The surface this binder covers is a largely nonpolar patch, formed by two helical stretches of the target and edged by a loop that carries a positive charge. It belongs to the small subunit of an archaeal phosphomevalonate dehydratase.

Here is the target sequence, which may be one domain of the protein: MRVVLKGEGLRGLKNPRAEGEALVTQMPISFLGFIDPNTGKVIQKGHELEGKSIKGKILVFSTGIGSTVGSYVLINLVNRGLAPKAIIQRESDTVTLVGAVIGEIPLVHRLEKDPLTVIKNGDRVIVDSEKGIVEIEKREEGSE

And here is our starting design, a minibinder of 63 residues: MTDYERAEEIFEREFAKAERQLLRFIERLPDEALKRLLREVYEEFKEDHEELIEYLREEARRE

Co-folded model of the target and the binder:
Amino acid sequence: MRVVLKGEGLRGLKNPRAEGEALVTQMPISFLGFIDPNTGKVIQKGHELEGKSIKGKILVFSTGIGSTVGSYVLINLVNRGLAPKAIIQRESDTVTLVGAVIGEIPLVHRLEKDPLTVIKNGDRVIVDSEKGIVEIEKREEGSE
Amino acid sequence: MTDYERAEEIFEREFAKAERQLLRFIERLPDEALKRLLREVYEEFKEDHEELIEYLREEARRE
């Protein structure tokens, strides 16, 4: 079953479309201190995603927080091949937006339904930031 | 050079690069409403940078 949500996309990217496995957190993200910049793994102790890698994931969270240093962390992750493939937020923030613009990361926010409730870890997700569209392939009940 | 002075140099360099890339992206957009929105994002990013630099300079003076 496929769910399609409309939102507001970061338009103007050279490659606005991405597809991957969802990695969802209910917490705001401060990229400085949350992610190991050398591995792309979550290092915040006690965090629900501790030990998981954001590399190549469709990263889903409420909003970014913290200083502009977080933007540079995200840009550095892109340069090292460790960044998420796309970002979905409830409401985007300056830190994440700057990082996404410079890092050329597809981003959609302000979806018509709360992505943190609709998208589950491991769902297959397609993001089109030019069209502002998120497509979620839900696992069928009882099949996988 | 103190650690704070080194950090200031690094972040000034990173900001100069980021600023150029961000402004170039914004200027090529065809949608004037989107351009205005992202210019507001840029101004906030710049303000936050200036606060960081002020903080680093103040800490360098305390050392």
């Amino acid at each position: 079953m496929r769910v399609v949500l409309k939102g507001e996309g970061l338009r103007g990217l050279k490659n606005p479309r991405a597809e991957g496995e969802a990695l969802v957190t209910q917490m705001p993200i401060s990229f400085l201190g949350f992610i190991d910049p050398n591995t792309g793994k979550v290092i915040q102790k006690g965090h629900e995603l501790e030990g998981k890698s954001i590399k190549g994931k469709i990263l889903v969270f409420s909003t970014g927080i913290g200083s502009t240093v977080g933007s540079y962390v995200l840009i550095n992750l892109v340069n090292r091949g460790l960044a998420p493939k796309a970002i979905i937020q409830r409401e985007s923030d300056t830190v994440t937006l700057v990082g996404a613009v410079i890092g050329e990361i597809p981003l959609v926010h302000r979806l018509e339904k709360d992505p943190l409730t609709v998208i589950k870890n491991g769902d297959r997700v397609i993001v089109d930031s030019e069209k502002g569209i998120v497509e979620i392939e839900k696992r069928e009940e009882g099949s996988e | 050079m103190t650690d704070y002075e080194r950090a200031e140099e690094i972040f000034e360099r990173e900001f100069a690069k980021a600023e150029r890339q961000l402004l170039r992206f914004i200027e090529r957009l065809p949608d004037e409403a989107l351009k205005r929105l992202l210019r507001e994002v840029y101004e906030e990013f710049k303000e936050d940078h200036e606060e960081l630099i002020e903080y680093l300079r103040e800490e360098a003076r305390r050392e």

The binder lays two helices across the patch, reaching from Thr68 and Tyr72 of the target, over the helix running from Thr94 to Ile102, to the loop around Arg11. Every structure and outcome here is computed, so each verdict comes from a prediction of the interface and none from a measurement. Each candidate makes one replacement in the binder and is compared with the reference, the best design up to that point.

We begin with tryptophan in place of Phe25, on the first helix, where the phenyl ring rests against Gly12, Leu13 and Val101 of the target. Predicted binding is far weaker. The binder can no longer be placed reliably, so we have no new contacts to read. Plausibly, the larger indole does not fit between the target's loop and helix.

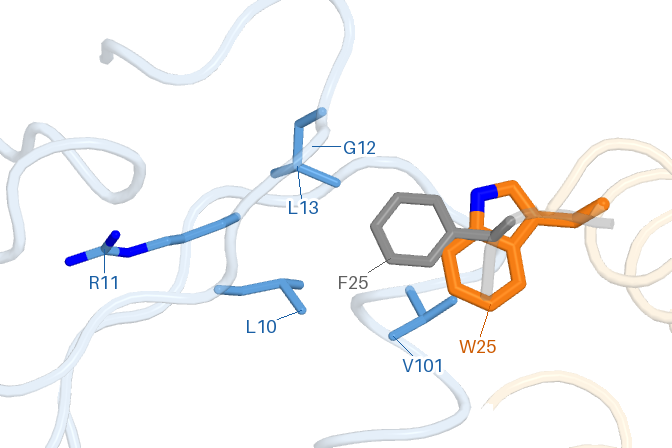
Tryptophan (orange) in place of Phe25 (gray), with target residues Leu10, Arg11, Gly12, Leu13 and Val101 in blue. Dashes in these pictures mark polar contacts in a single prediction; the text counts only contacts that most of the models share.

Toward the other end of that helix, Phe11 lies against the target's Val69 and Tyr72. With aspartate in place of Phe11, the predicted effect is strongly negative, and no dependable complex emerges. A short, charged side chain probably leaves those nonpolar surfaces uncovered, and it is costly to bury.

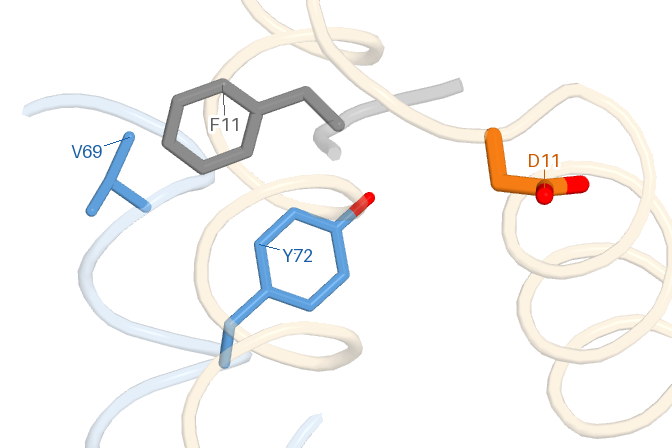
Aspartate in place of Phe11, overlaid on the reference pose beside target Val69 and Tyr72.

Next comes serine in place of Ala18, a first-helix residue that only grazes Tyr72 and Ile102 of the target. The calculation heavily disfavors it and leaves the binder's position uncertain. The change in size is small, so the likelier trouble is a hydroxyl in greasy surroundings, perhaps along with serine's lower preference for helices.

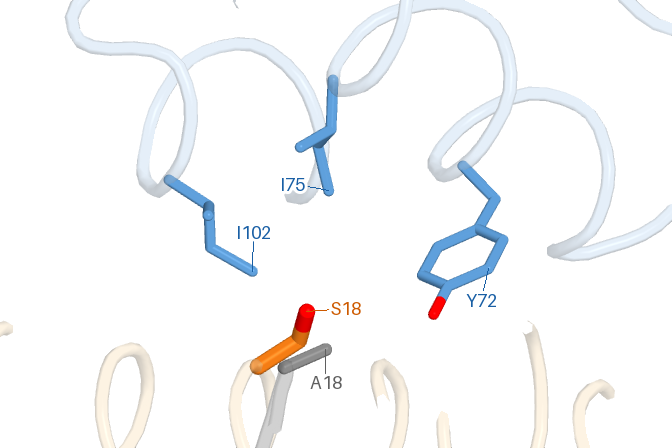
Serine in place of Ala18, near target Tyr72, Ile75 and Ile102.

On the second helix, we try glutamate in place of Asp48, which sits against the target's Thr68. The modelled interaction gets much weaker, with no trustworthy arrangement of the two chains. Since the charge is unchanged, the extra methylene may carry the carboxylate beyond the spot where it fits.

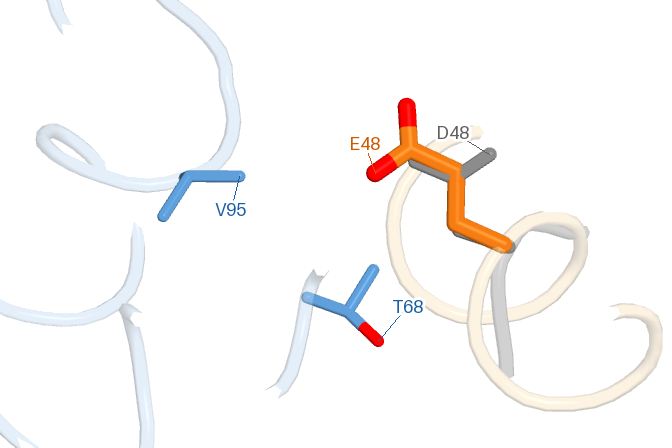
Glutamate in place of Asp48, with target Thr68 and Val95.

One turn away, Glu44 touches the target's Thr94 and forms a hydrogen bond with it. Phenylalanine in place of Glu44 is expected to hurt a great deal. The prediction settles on no clear complex, and we can only infer that a rigid, bulky ring suits this spot less well than a flexible polar chain.

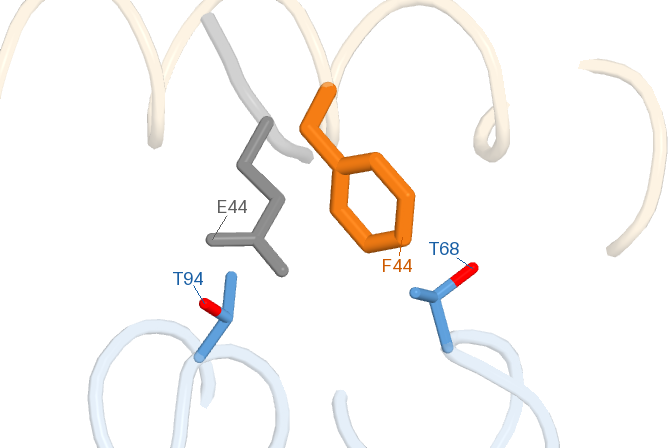
Phenylalanine in place of Glu44, with target Thr68 and Thr94.

Now consider tryptophan in place of Phe11, offering a different aromatic ring to the target's Val69 and Tyr72. Predicted binding is much weaker, and the docking becomes unreliable. Aromatic character alone seems insufficient. Taken with the aspartate result, this suggests a site that wants a nonpolar group of about phenylalanine's size and shape.

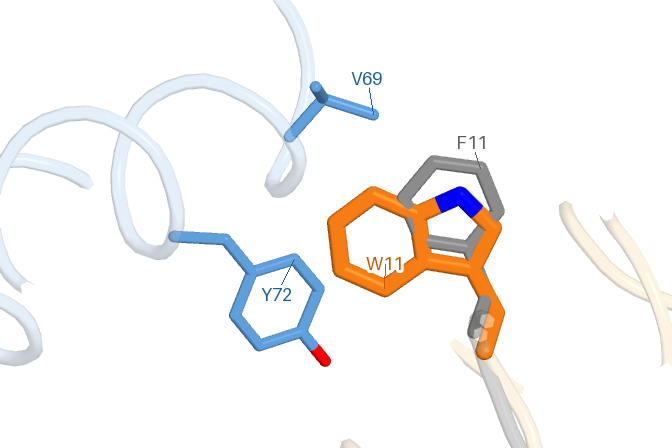
Tryptophan in place of Phe11, superimposed on the reference pose with target Val69 and Tyr72.

The target's Tyr72 also touches Glu14 of the binder's first helix, and this candidate has alanine in place of Glu14. The predicted effect is large and negative, leaving no firm geometry to inspect. Alanine is comfortable in helices, so the likelier loss is the long side chain that helps cover the tyrosine ring.

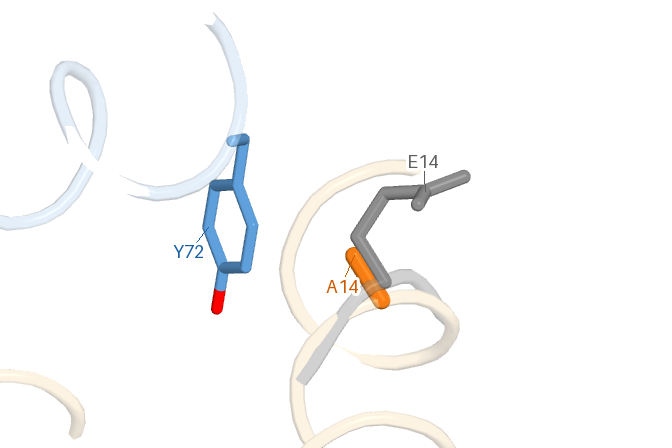
Alanine in place of Glu14, overlaid on the reference pose next to target Tyr72.

Take valine in place of Ala18, whose methyl group only just reaches the target's Tyr72 and Ile102. Predicted binding is stronger, and this candidate becomes the reference. Val18 now nestles against both residues, probably filling space that alanine leaves open without bringing in serine's polarity. Elsewhere, binder Phe45 picks up target Thr94, while binder Leu22 loses touch with target Val98.

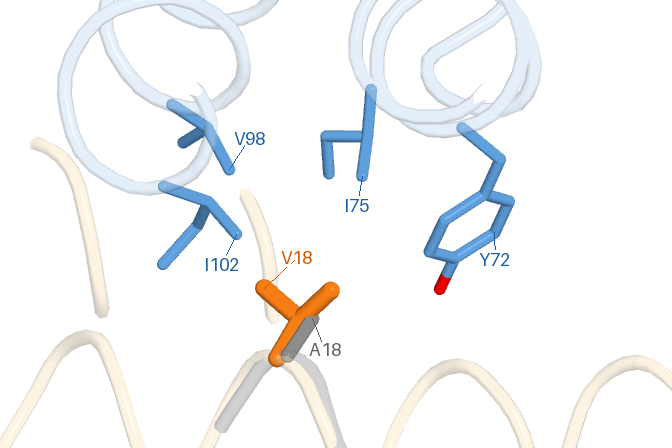
Valine in place of Ala18, among target Tyr72, Ile75, Val98 and Ile102.

Keeping Val18, we put alanine in place of Val41, a second-helix residue that meets the target's Thr94 and Leu97. The calculation favors it, and the reference now carries both replacements. Ala41 keeps only the Thr94 contact, but binder Leu37 and Leu38 take up target Leu97, and binder Leu34 reaches target Leu10. Binder Phe45 gives up target Thr94 again. The smaller side chain may let the helix settle so that its leucines engage.

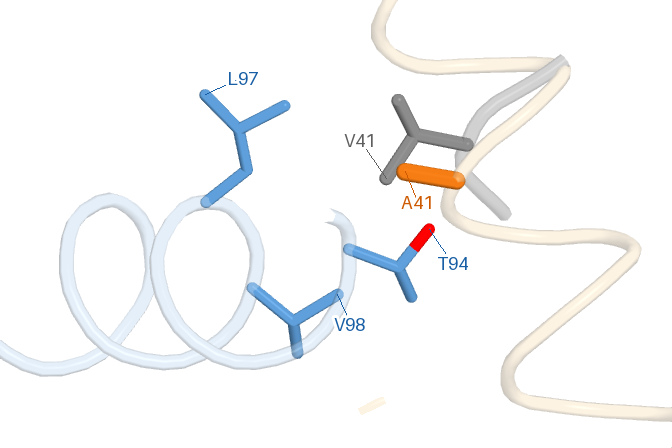
Alanine in place of Val41, facing target Thr94, Leu97 and Val98.

Back on the first helix, we have glycine in place of Phe15, which is linked to the target's Tyr72 by a backbone hydrogen bond. The modelled interaction gets far weaker, and the binder's placement is in doubt. Glycine has the same backbone atoms, so that bond does not readily explain the result. Its flexibility, or the missing ring, may destabilize the helix.

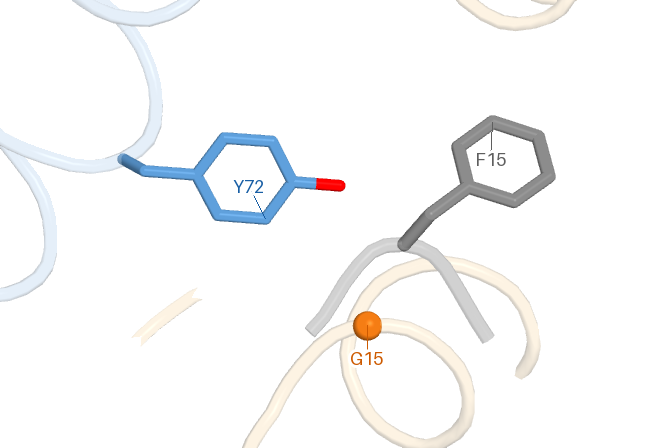
Glycine in place of Phe15, beside target Tyr72.

In the loop between the binder's helices, Asp31 forms a salt bridge with the target's Arg11. Tyrosine in place of Asp31 is strongly disfavored by the calculation, which yields no credible docking. A neutral ring cannot supply the charge pairing, which may anchor this end of the interface, and it may also disturb the turn.

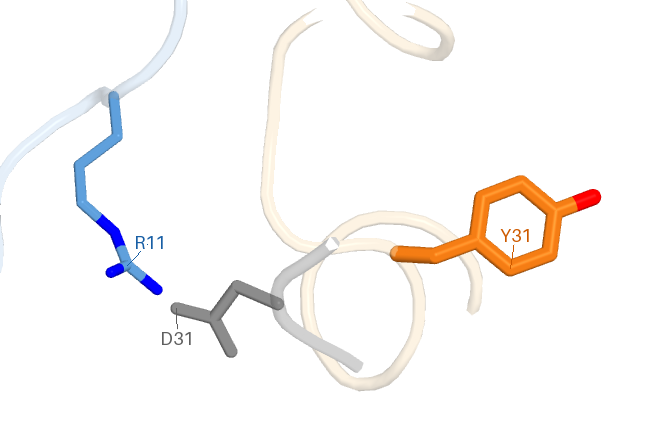
Tyrosine in place of Asp31, laid over the reference pose with target Arg11.

Nearby, we try serine in place of Arg28, which reaches from the first helix to hydrogen-bond with the backbone of target Gly12. Predicted binding is about the same, so the reference stands. Ser28 makes no lasting contact with the target, suggesting that the bond adds little, perhaps because water can satisfy the same backbone group.

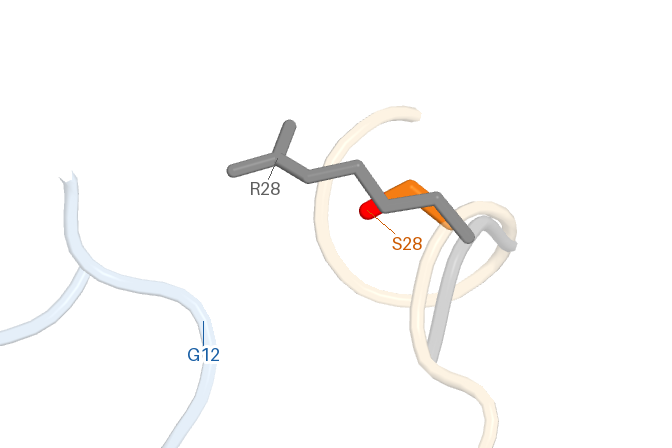
Serine in place of Arg28, near target Gly12.

Phe45, on the second helix, lies among the target's Thr68, Ser71, Tyr72 and Val98. With threonine in place of Phe45, the predicted effect is sharply negative, and the complex is poorly defined. The ring spans both helical stretches of the target, a gap that a short, branched side chain presumably cannot bridge.

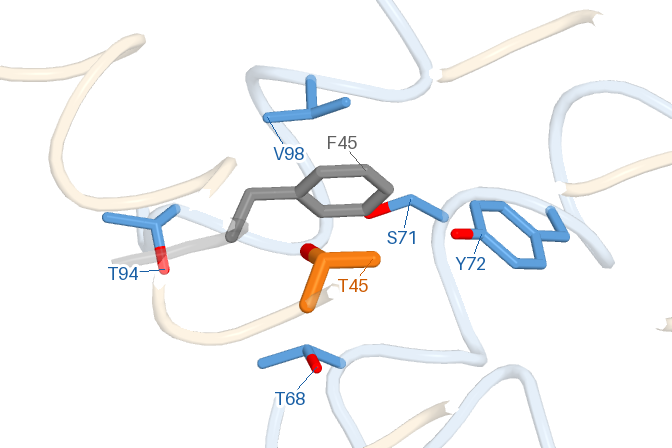
Threonine in place of Phe45, with target Thr68, Ser71, Tyr72, Thr94 and Val98.

Now we put isoleucine in place of Phe25, whose ring in the current reference touches target Leu10, Gly12, Leu13 and Val101. This is expected to hurt badly. Ile25 holds on to Val101 but loses the target's loop altogether. Together with the tryptophan result, that suggests phenylalanine is long enough to reach the loop and still compact enough to fit.

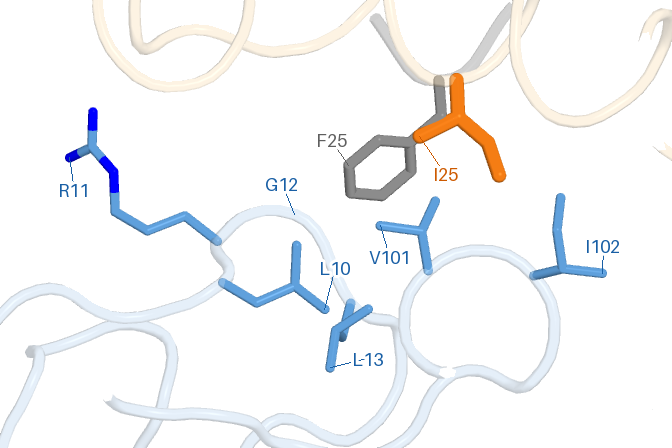
Isoleucine in place of Phe25, with the target's loop from Leu10 to Leu13 and its Val101 and Ile102.

Next is proline in place of Leu37, a second-helix residue resting on the target's Leu97. The modelled interaction is essentially unchanged, and we keep the reference. Pro37 has no steady partner on the target, binder Leu34 loses target Leu10, and binder Leu38 loses target Val101. These losses do not explain the even result. Proline usually disrupts helices, but it may be tolerated this near the start of one.

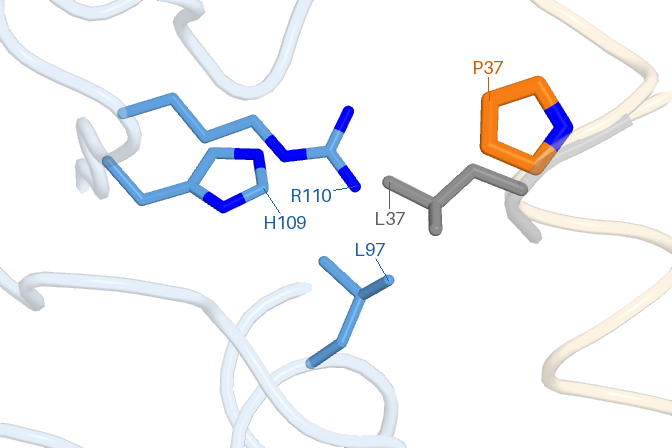
Proline in place of Leu37, near target Leu97, His109 and Arg110.

We return to the residue that touches and hydrogen-bonds to target Thr94, with glutamine in place of Glu44. The predicted effect is about neutral, and the replacement is not carried forward. Gln44 still lies against Thr94, without the hydrogen bond. Neither that bond nor the charge seems essential, so phenylalanine's poor showing here more likely reflects its bulk or lack of polarity.

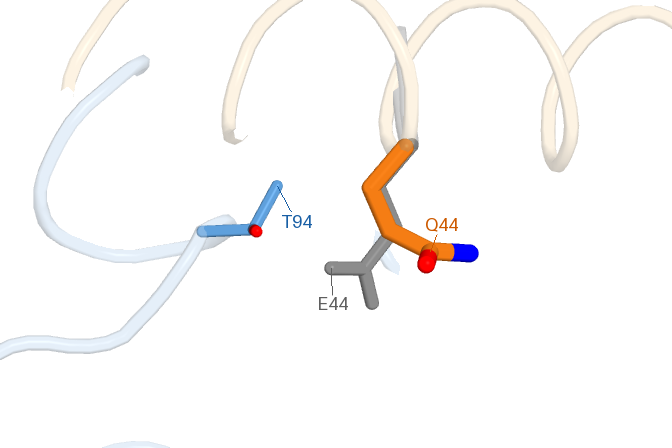
Glutamine in place of Glu44, beside target Thr94.

Consider tryptophan in place of Val18, which is tucked against the target's Tyr72 and Ile102. Predicted binding is far weaker, with no convincing placement of the binder. The space that accepts valine is probably much too small for an indole, which would push the helix away from the target.

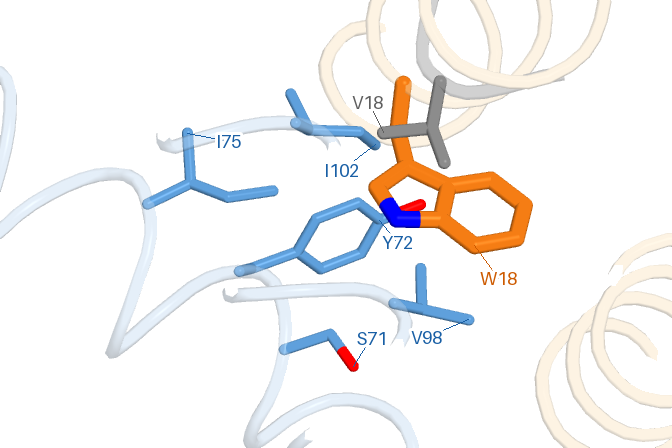
Tryptophan in place of Val18, among target Ser71, Tyr72, Ile75, Val98 and Ile102.

Then we have glutamine in place of Arg28, the hydrogen-bond partner of the target's Gly12 backbone. The calculation shows no real preference, so the reference keeps its arginine. Like serine, glutamine finds no consistent contact with the target, which supports the idea that this position contributes little.

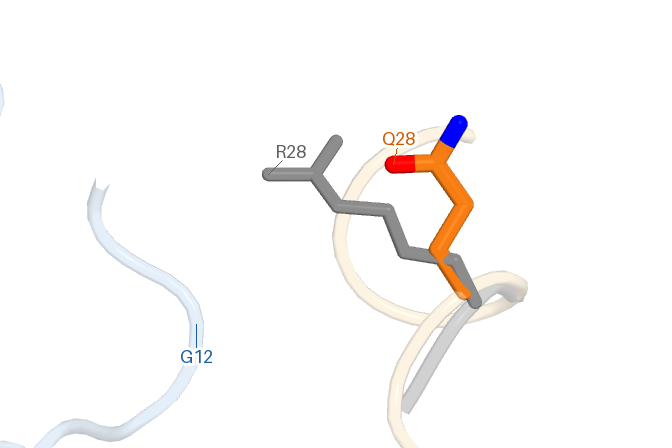
Glutamine in place of Arg28, near target Gly12.

The best design overall therefore has valine in place of Ala18 and alanine in place of Val41. Its predicted binding is far stronger than that of the starting design, and its interface is modelled with confidence.

Here is its sequence: MTDYERAEEIFEREFAKVERQLLRFIERLPDEALKRLLREAYEEFKEDHEELIEYLREEARRE

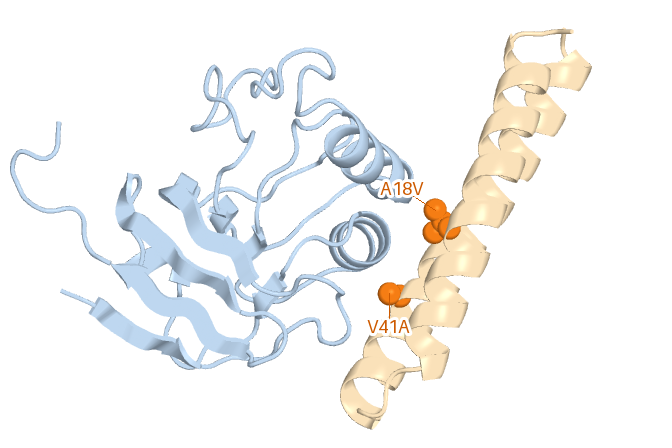
The whole final complex, with the target in pale blue, the binder in pale orange, and binder Val18 and Ala41 as orange spheres.

So what does this target want from a binder? The predictions favor a nonpolar face built around three phenylalanines: Phe11 against target Val69 and Tyr72, Phe45 spanning the target's helical stretches, and Phe25 between target Val101 and the loop. Between the rings, they favor closely matched sizes, with valine at binder position 18, against target Tyr72 and Ile102, and alanine at position 41, over target Thr94. Binder Gln21, Leu22, Leu34 and Leu38 complete the contact surface, though none is tested by replacement.

Around that face, the predictions favor keeping the binder's Asp31 paired with target Arg11, its Asp48 hydrogen-bonded to target Thr68, and its Glu14 and Phe15 beside target Tyr72. Binder position 44 accepts either glutamate or glutamine, while positions 28 and 37 tolerate the replacements tried.

What the predictions disfavor in the binder is extra bulk at positions 11, 25, 44 and 48, a hydroxyl or a large ring at 18, tyrosine at 31, and the smaller side chains tried at 11, 14, 15, 25 and 45. On this surface, they favor keeping the phenyl rings and the short acids, and adjusting the small nonpolar residues between them by just a couple of carbons.